# Nanobody edits at an interface with SpoVG

## The starting interface

The starting design was a nanobody (VHH) set against several strands and a loop of the putative septation protein SpoVG from Eubacteriales. All structures and binding outcomes here were predicted computationally, and none was measured in an assay.

Target sequence: MKVTAKIVAHLSNEGRLKAIATVCLNNEFLITGVRVVECEKGPCVFMPSRKTKSKEYRDICFPITPELHGQIKAAVLGVYHSQGEETVPAE

Starting design: QLQLVESGGGLVQAGGSLRLSCTASGSTNAMGWFRQGPGKEREFVASIGTKSGKTYYVDSVKGRFTISRDNAKNTLYLQMNSLKSEDTAVYYCAALTATDDDYDFHWGKGTRVTVSS

Predicted starting complex, target first:
Amino acid sequence: MKVTAKIVAHLSNEGRLKAIATVCLNNEFLITGVRVVECEKGPCVFMPSRKTKSKEYRDICFPITPELHGQIKAAVLGVYHSQGEETVPAE
Amino acid sequence: QLQLVESGGGLVQAGGSLRLSCTASGSTNAMGWFRQGPGKEREFVASIGTKSGKTYYVDSVKGRFTISRDNAKNTLYLQMNSLKSEDTAVYYCAALTATDDDYDFHWGKGTRVTVSS
């Protein structure tokens, strides 16, 4: 799976939300609304989500394998730190 | 209510230039431009962090478009040079306001840019 990411906004604020990104799978499927959030163990990557009627957030889409999960995290955090595009090789 | 008012759209010949403006009525954490061409989904064009000034561009406009912001006027600009017919679209000003770990997008009504041969 070829995974690429781009930062579309870098937020300088006092909150934990640091950036908004996109993730493209195999140059064919674009995921928007990916968040980079400062967590206690460093930056985390959250998939796009929607607020339910019970005011809980649920991911709209998400990786179901640890390999793809790792590729998405690495691609997004890579461009977040370098502020550029990073491609993760497909298996 | 955050309001975004765009201006600067119009008809221009290929190779020409336009400058879009967008004034925000309140605080933002980032601002940017999206566009929607005929029969296409809205796509990201460029963004700038309100305090950081860091900019990002879609590859197709890199080197031709320049995003900038006048913080005192709370106004976002997009300088569009070397325009191509593929740049024909409605251009939307966008702003992000952040909560602790989430965000809201705010959209302007859009300004039409038509690039003719």
């Amino acid at each position: 799976m070829k995974v690429t990411a781009k930062i579309v906004a870098h937020l300088s604020n006092e909150g934990r939300l640091k950036a908004i990104a996109t993730v493209c799978l195999n140059n064919e499927f674009l995921i928007t609304g990916v968040r980079v959030v400062e967590c206690e163990k460093g930056p985390c990557v959250f998939m796009p989500s929607r607020k339910t009627k019970s005011k809980e957030y649920r991911d709209i889409c998400f990786p179901i394998t640890p390999e793809l999960h790792g590729q998405i995290k690495a691609a997004v955090l890579g461009v977040y730190h370098s502020q550029g595009e990073e491609t993760v090789p497909a298996e | 209510q955050l309001q975004l008012v765009e201006s600067g759209g119009g008809l221009v010949q290929a190779g020409g230039s336009l400058r879009l403006s967008c004034t925000a009525s309140g605080s933002t954490n980032a601002m940017g431009w999206f566009r929607q061409g005929p029969g296409k989904e809205r796509e990201f064009v460029a963004s700038i962090g309100t305090k950081s000034g860091k900019t990002y561009y879609v590859d197709s406009v890199k080197g031709r478009f320049t995003i900038s912001r006048d913080n005192a006027k709370n106004t976002l600009y997009l300088q569009m040079n070397s325009l191509k017919s593929e740049d024909t679209a409605v251009y939307y000003c966008a702003a992000l306001t952040a909560t602790d770990d989430d965000y809201d997008f705010h959209w302007g009504k859009g300004t039409r840019v038509t690039v003719s041969s």

Residues are numbered sequentially along each chain, not by an antibody scheme. One part of the interface followed target residues K6 to S12. Binder F44 lay against target V8, binder S47 hydrogen-bonded to the V8 backbone, and binder D59 formed a salt bridge with K6. In and around CDR2, binder K51 touched target S12, binder K54 touched target H10, and binder Y56 rested on target I7, H10 and Q83.

CDR3 supplied the other part. Binder L96 met target L11, and binder Y103 lay across target L17, I20 and R35. Binder D100 and D101 formed salt bridges with target R16, as binder D102 did with target R35.

Each mutant was made from, and compared with, the best design so far, called the reference. All edits were to the binder.

## The strand contacts and the acidic CDR3 segment

The first mutant, Y56G with D102L, was predicted to bind worse and was not kept. Glycine removed the ring that had covered target I7, H10 and Q83, while leucine could reproduce neither the salt bridge to target R35 nor the hydrogen bond to target Y57. The mutant could not be placed reliably, and either loss may have mattered.

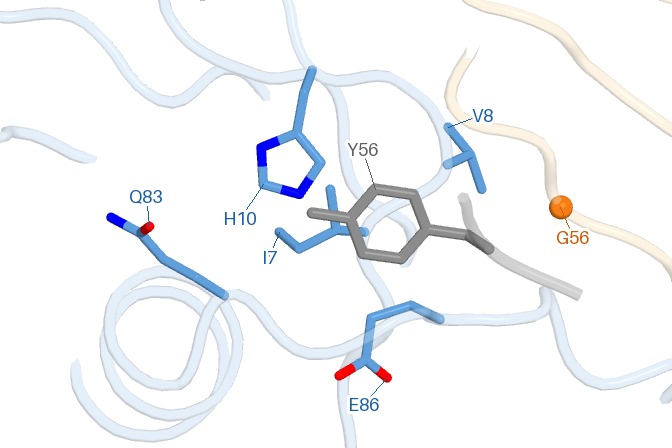
Y56G is shown near target I7, H10 and Q83, with the old side chain gray, the new one orange and target residues blue. Each close-up shows one of several predicted models, with close polar atoms joined by dashes; only those that persist from model to model count as bonds in the text.

G49S with T99D was computed to be unfavorable. Binder G49 had only grazed target H10, and binder T99 had no steady partner. The mutant had no dependable pose, so the contacts did not explain the result.

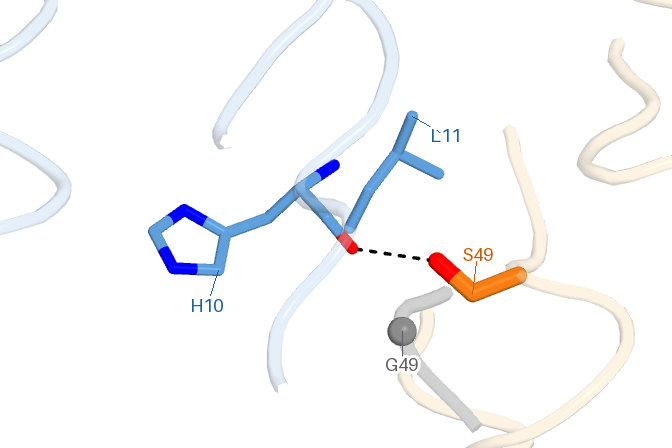
G49S is shown beside target H10 and L11.

With S47N and Y103D, predicted affinity fell. The serine had bonded to the backbone of target V8, and the tyrosine had covered target L17, I20 and R35. A short, charged aspartate probably suited that largely nonpolar patch poorly, but the new pose was uncertain and the edits were not separated.

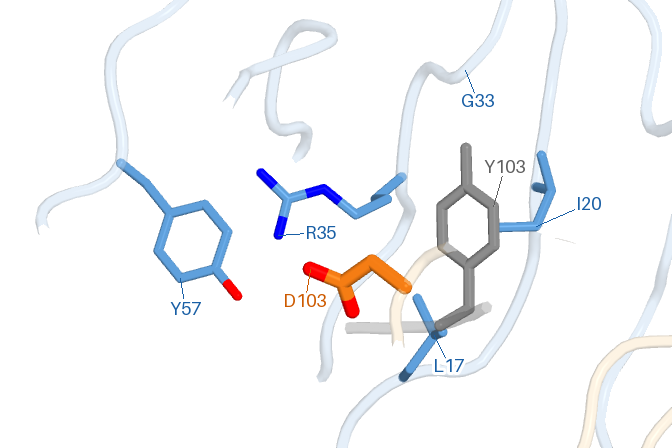
Y103D is laid onto the earlier design's pose, near target L17, I20 and R35.

The modelled interaction got weaker with S47M and K54Q. Methionine lacked a hydroxyl for the bond to target V8, and glutamine replaced the lysine that had lain along target H10. No trustworthy arrangement emerged to show which mattered more.

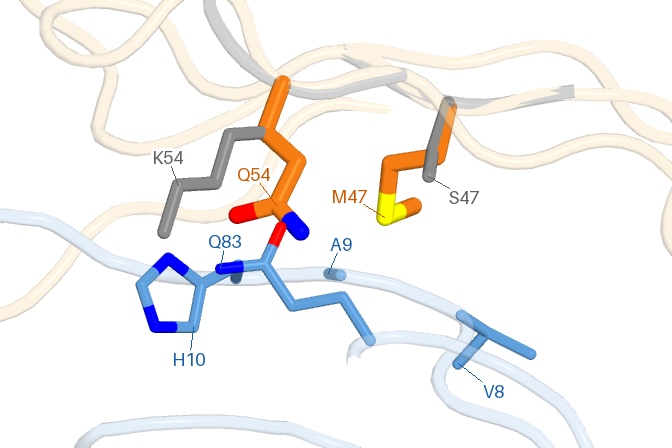
K54Q and S47M are overlaid on the earlier design's pose, by target V8, A9 and H10.

K51H with D100W was predicted to be deleterious, and its placement was unresolved. Binder K51 had touched target S12, while binder D100 had combined a salt bridge to target R16 with main-chain hydrogen bonds to target R16 and L17. A bulky, neutral tryptophan would forfeit the charge pairing and might disturb that backbone fit.

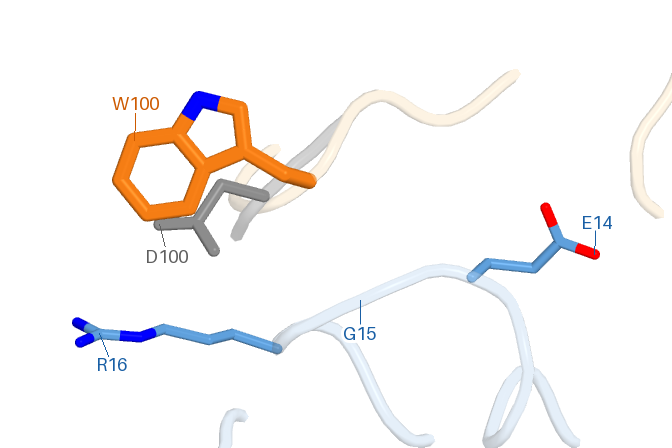
D100W is shown next to target E14, G15 and R16.

The more conservative pair D100E and D101Q was predicted to bind worse. Both aspartates had paired with target R16. Glutamate kept the charge on a longer arm and glutamine dropped it, so reach or charge may have been responsible, although no reliable pose was available to tell. The starting design remained the reference.

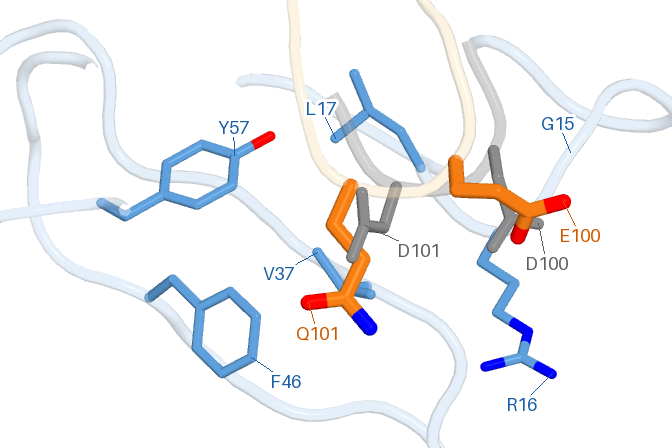
D100E and D101Q are shown among target R16, L17, V37 and F46.

## Around target H10, L11 and I20

S52K with Y56Q was predicted to be roughly neutral and was not carried forward. Binder Q56 still lay against target I7 and H10, giving up the contact with target Q83 but adding a hydrogen bond to H10, possibly an even trade. Binder position 52 only brushed the target as either serine or lysine.

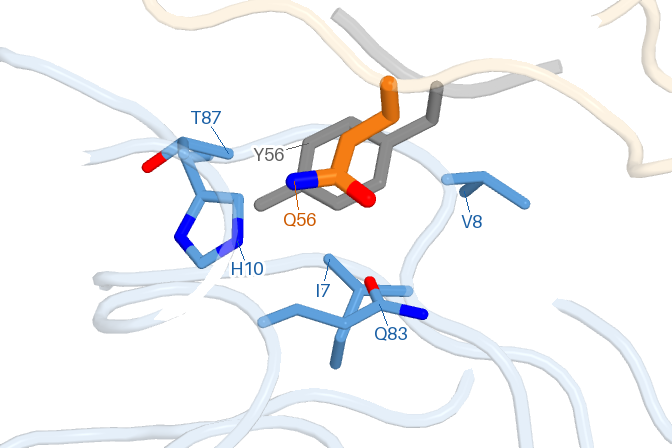
Y56Q is shown with target I7, H10 and Q83.

Predicted affinity rose with K51H and L96I, and this mutant became the reference. Binder H51 touched target S12 as the lysine had. Binder I96 kept the contact with target L11 and also reached target I20, suggesting that isoleucine's branching fitted this hydrophobic surface more closely. Neither edit was tested alone, so the gain belonged to the pair.

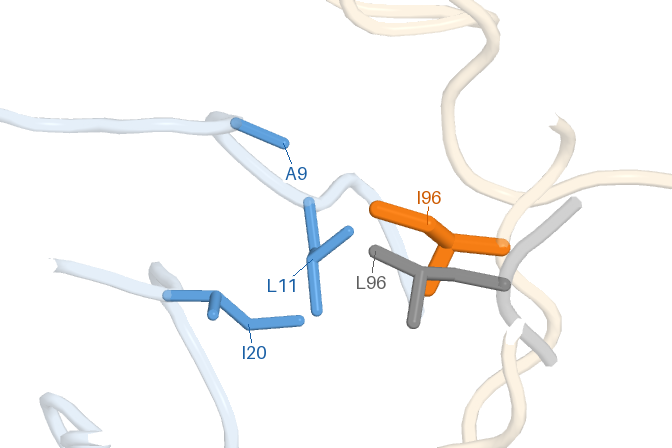
L96I is shown facing target A9, L11 and I20.

Y103W with F105D was computed to be strongly unfavorable, leaving no well-defined complex. The larger indole may have crowded the site at target L17, I20 and R35 that had held the tyrosine. Binder F105 had made only glancing contact with target V8, but replacing it with a charge might have unsettled CDR3 itself.

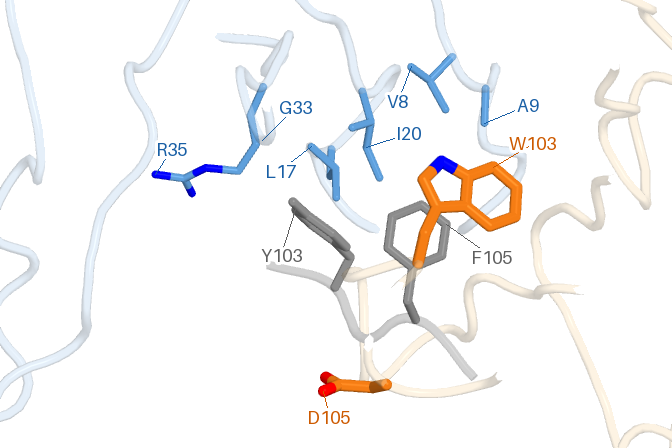
Y103W and F105D are laid onto the earlier design's pose, near target V8, L17, I20 and R35.

The single edit K54N was predicted to bind far worse. The lysine had rested against target H10, and the asparagine mutant could not be positioned with confidence. The long aliphatic stem, the positive charge or both were probably needed here, and binder K54 was retained.

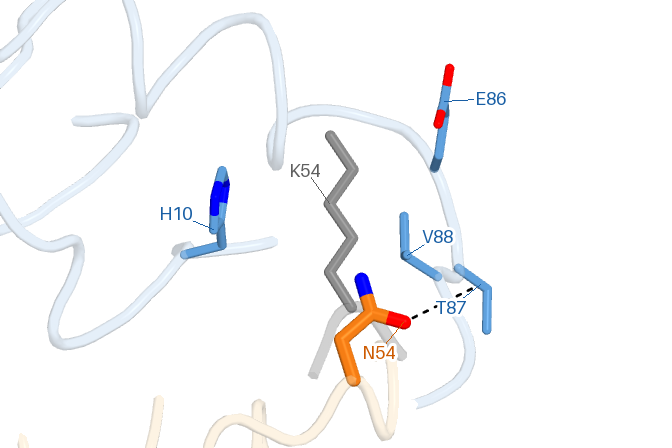
K54N is shown near target H10, E86 and T87.

G49S, this time alone, was predicted to be beneficial and entered the reference. Where glycine had hardly reached target H10, serine lay against it, hydrogen-bonded to the backbone of target H10 and S12, and also bonded to the S12 side chain. Backbone hydrogen bonds appeared nearby as well, from binder N29 and H51 to target S12 and from binder T99 to target N13.

The small hydroxyl thus seemed to organize a wider network where the target strand became a loop. This suggested that T99D had been the liability in the earlier pairing, although the reference had since changed.

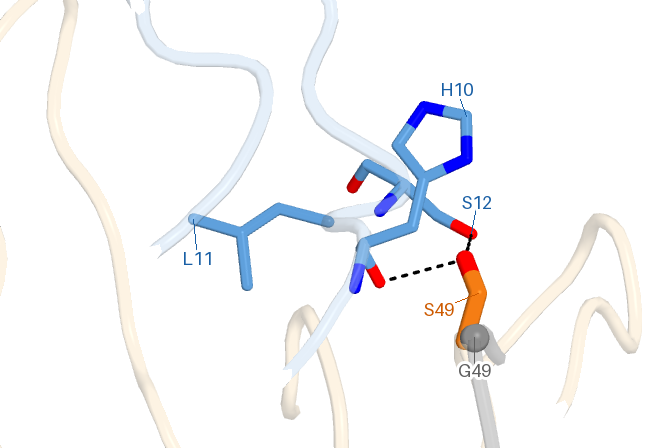
G49S is shown alongside target H10, L11 and S12.

## The arginine-flanked surface and the S12 loop

The modelled interaction got stronger with D101Y and D102Y, and both edits were carried forward. At binder position 101, tyrosine gave up the salt bridge to target R16 but stayed against that residue, kept the backbone hydrogen bond to target R35, and added contacts with target V37 and F46. Binder D102 had by then touched only target Y57, whereas Y102 met both R35 and Y57.

Aromatic rings can lie along an arginine's stem and flat guanidinium group while covering nonpolar neighbours. That broader coverage plausibly outweighed the lost charge pairing.

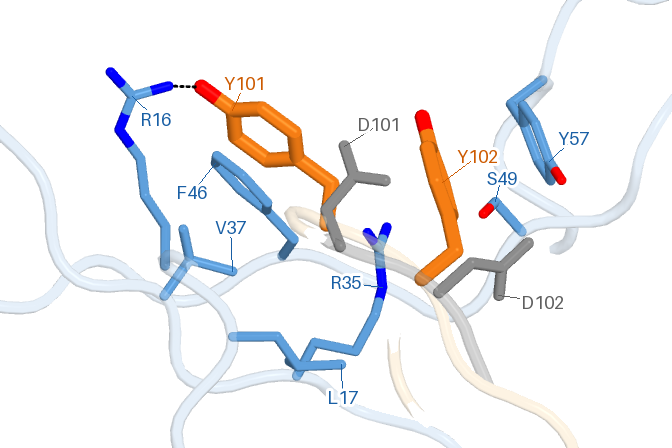
D101Y and D102Y are shown among target R16, R35, V37, F46 and Y57.

With S52N and D100W, predicted affinity fell sharply, and no credible pose remained. Binder S52 had made a backbone hydrogen bond to target S12, and binder D100 had still held target R16 and L17. This second setback with tryptophan was consistent with a need for aspartate at position 100, though another edit accompanied it each time.

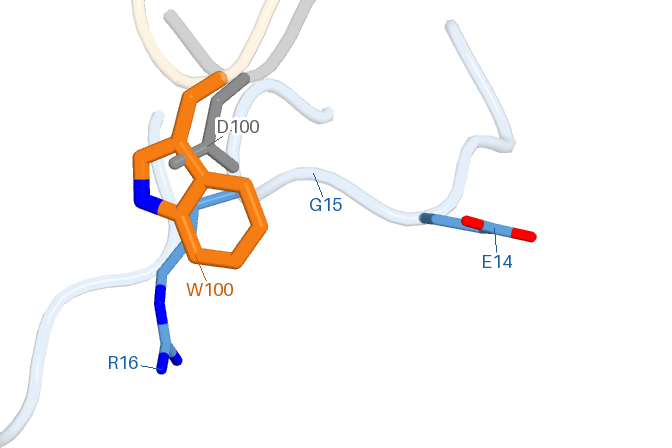
D100W is shown by target E14, G15 and R16.

The reversion S49G was predicted to be strongly deleterious. Glycine again only skimmed target H10, and the serine's hydrogen bonds to target H10 and S12 disappeared, along with those from binder N29 and T50 to S12. This supported the idea that the serine steadied its neighbours, and it stayed in the reference.

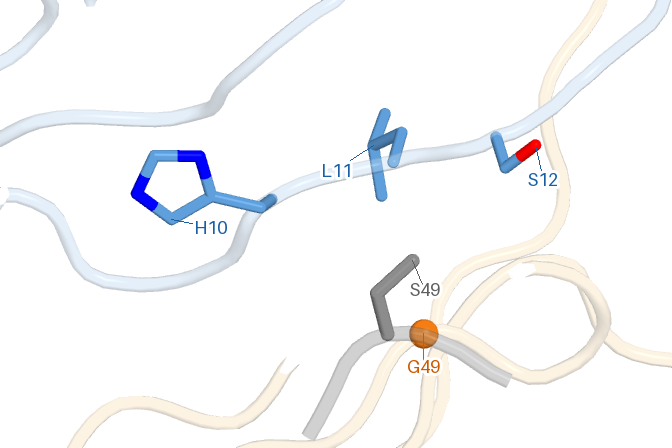
S49G is shown beside target H10, L11 and S12.

S49T with Y102F was predicted to bind far worse, although it only added a methyl group and removed a hydroxyl. Threonine may have crowded the close approach to target H10 and S12, or the tyrosine hydroxyl may have mattered near target R35 and Y57. The modelled placement was too uncertain to distinguish these explanations.

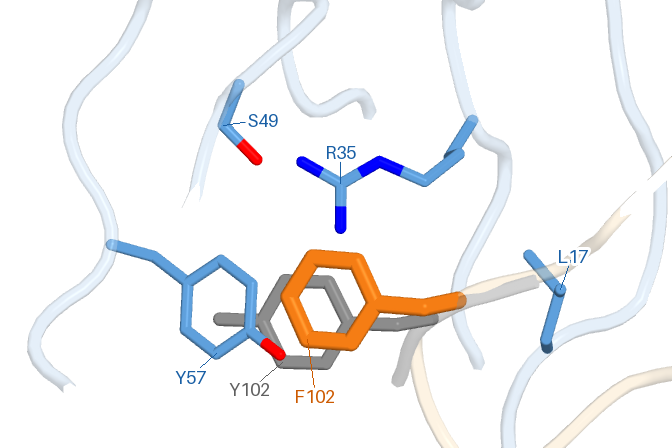
Y102F is shown near target L17, R35 and Y57.

## The patch around target L17, I20 and R35

Y103F was computed to be favorable and gave the new reference. Phenylalanine preserved the contacts with target L17, I20 and R35 and added one with target G33. Removing the hydroxyl probably let the ring settle closer to the glycine in this mostly nonpolar site.

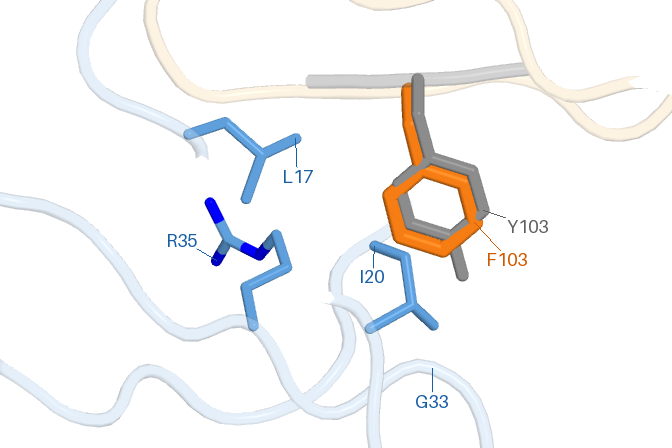
Y103F is shown against target L17, I20, G33 and R35.

The modelled interaction got weaker with the double reversion H51K and F103Y, which was set aside. Binder position 51 kept the same contacts with target S12, while the tyrosine lost contact with target G33. A new hydrogen bond from binder Y56 to target H10 evidently did not compensate. Undoing Y103F could have explained the decline, leaving the histidine's own value unsettled.

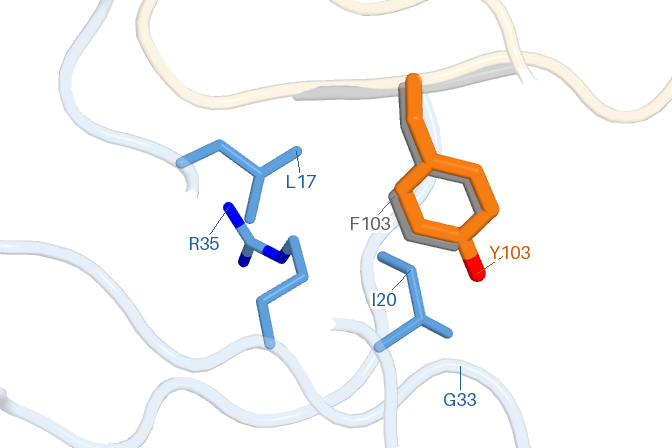
F103Y is shown with target L17, I20, G33 and R35.

Y101G with F103Q was computed to be highly unfavorable, with no convincing pose. Glycine removed the ring that had spanned target R16, V37 and F46, along with its hydrogen bond to R16. Glutamine put a polar amide in place of the ring over target L17, I20 and G33. Together they probably stripped away much of the nonpolar contact made by CDR3.

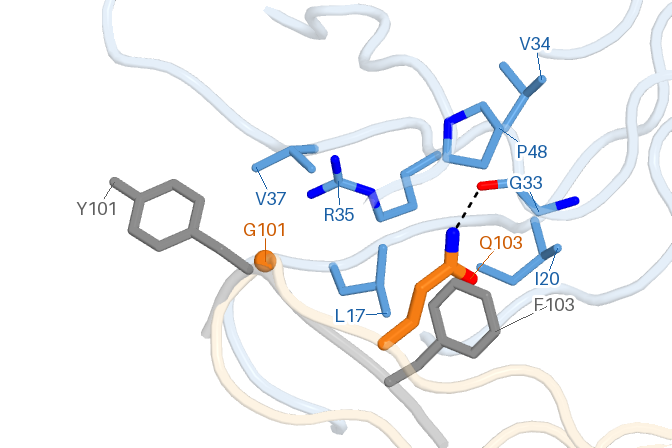
Y101G and F103Q are shown near target L17, I20, R35 and V37.

Predicted affinity fell steeply with Y102I, and the reference was unchanged. The tyrosine had lain against target R35 and Y57, whereas the isoleucine mutant had no reliable placement. Because aspartate had been accommodated here earlier, the position may have favored a flat end group with hydrogen-bonding ability, which isoleucine lacked.

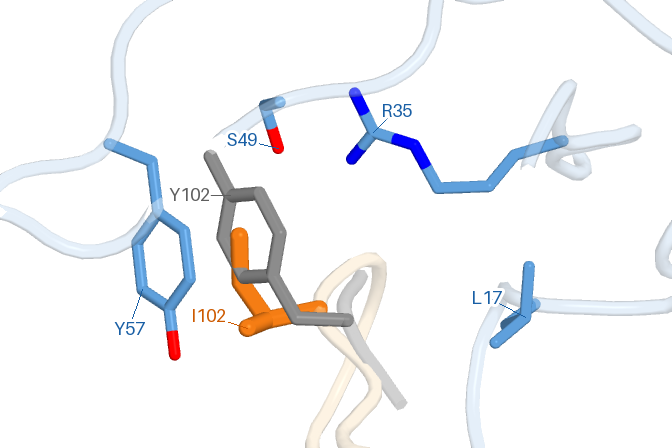
Y102I is shown next to target L17, R35 and Y57.

## The interface as a whole

The best design was the Y103F mutant, which also carried G49S, K51H, L96I, D101Y and D102Y. It was predicted to bind far better than the starting design, and its interface was modelled with confidence.

Final design: QLQLVESGGGLVQAGGSLRLSCTASGSTNAMGWFRQGPGKEREFVASISTHSGKTYYVDSVKGRFTISRDNAKNTLYLQMNSLKSEDTAVYYCAAITATDYYFDFHWGKGTRVTVSS

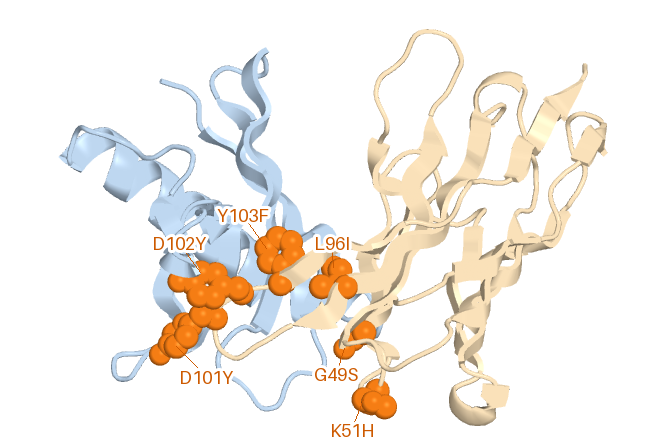
The whole final complex is shown with the target pale blue, the binder pale orange and side chains that differ from the start as orange spheres.

Along target I7 to N13, the predictions favored backbone-directed hydrogen bonds supported by close side-chain contact. The clearest preferences were serine at binder position 49, bonding to target H10 and S12, and lysine at binder position 54, lying along H10. Binder H51 and I96 were favored as a pair, with the isoleucine bridging target L11 and I20. Binder F44, S47 and Y56 also lined this strand, though their individual contributions were not isolated.

In CDR3, the predictions favored keeping binder D100 against target R16 and following it with aromatic residues. Binder Y101 covered target R16, V37 and F46, binder Y102 met target R35 and Y57, and binder F103 fitted target L17, I20 and G33. The target's arginines therefore did not call for a uniformly acidic partner.

Single edits argued against glycine at binder position 49, asparagine at 54 and isoleucine at 102. With less certainty, paired edits argued against threonine at 49, glycine at 56 or 101, replacing D100, and a strongly polar or oversized side chain at 103. Overall, the predictions favored a small hydroxyl at the end of the target strand, an aspartate at R16, and well-fitted rings across the neighbouring surface.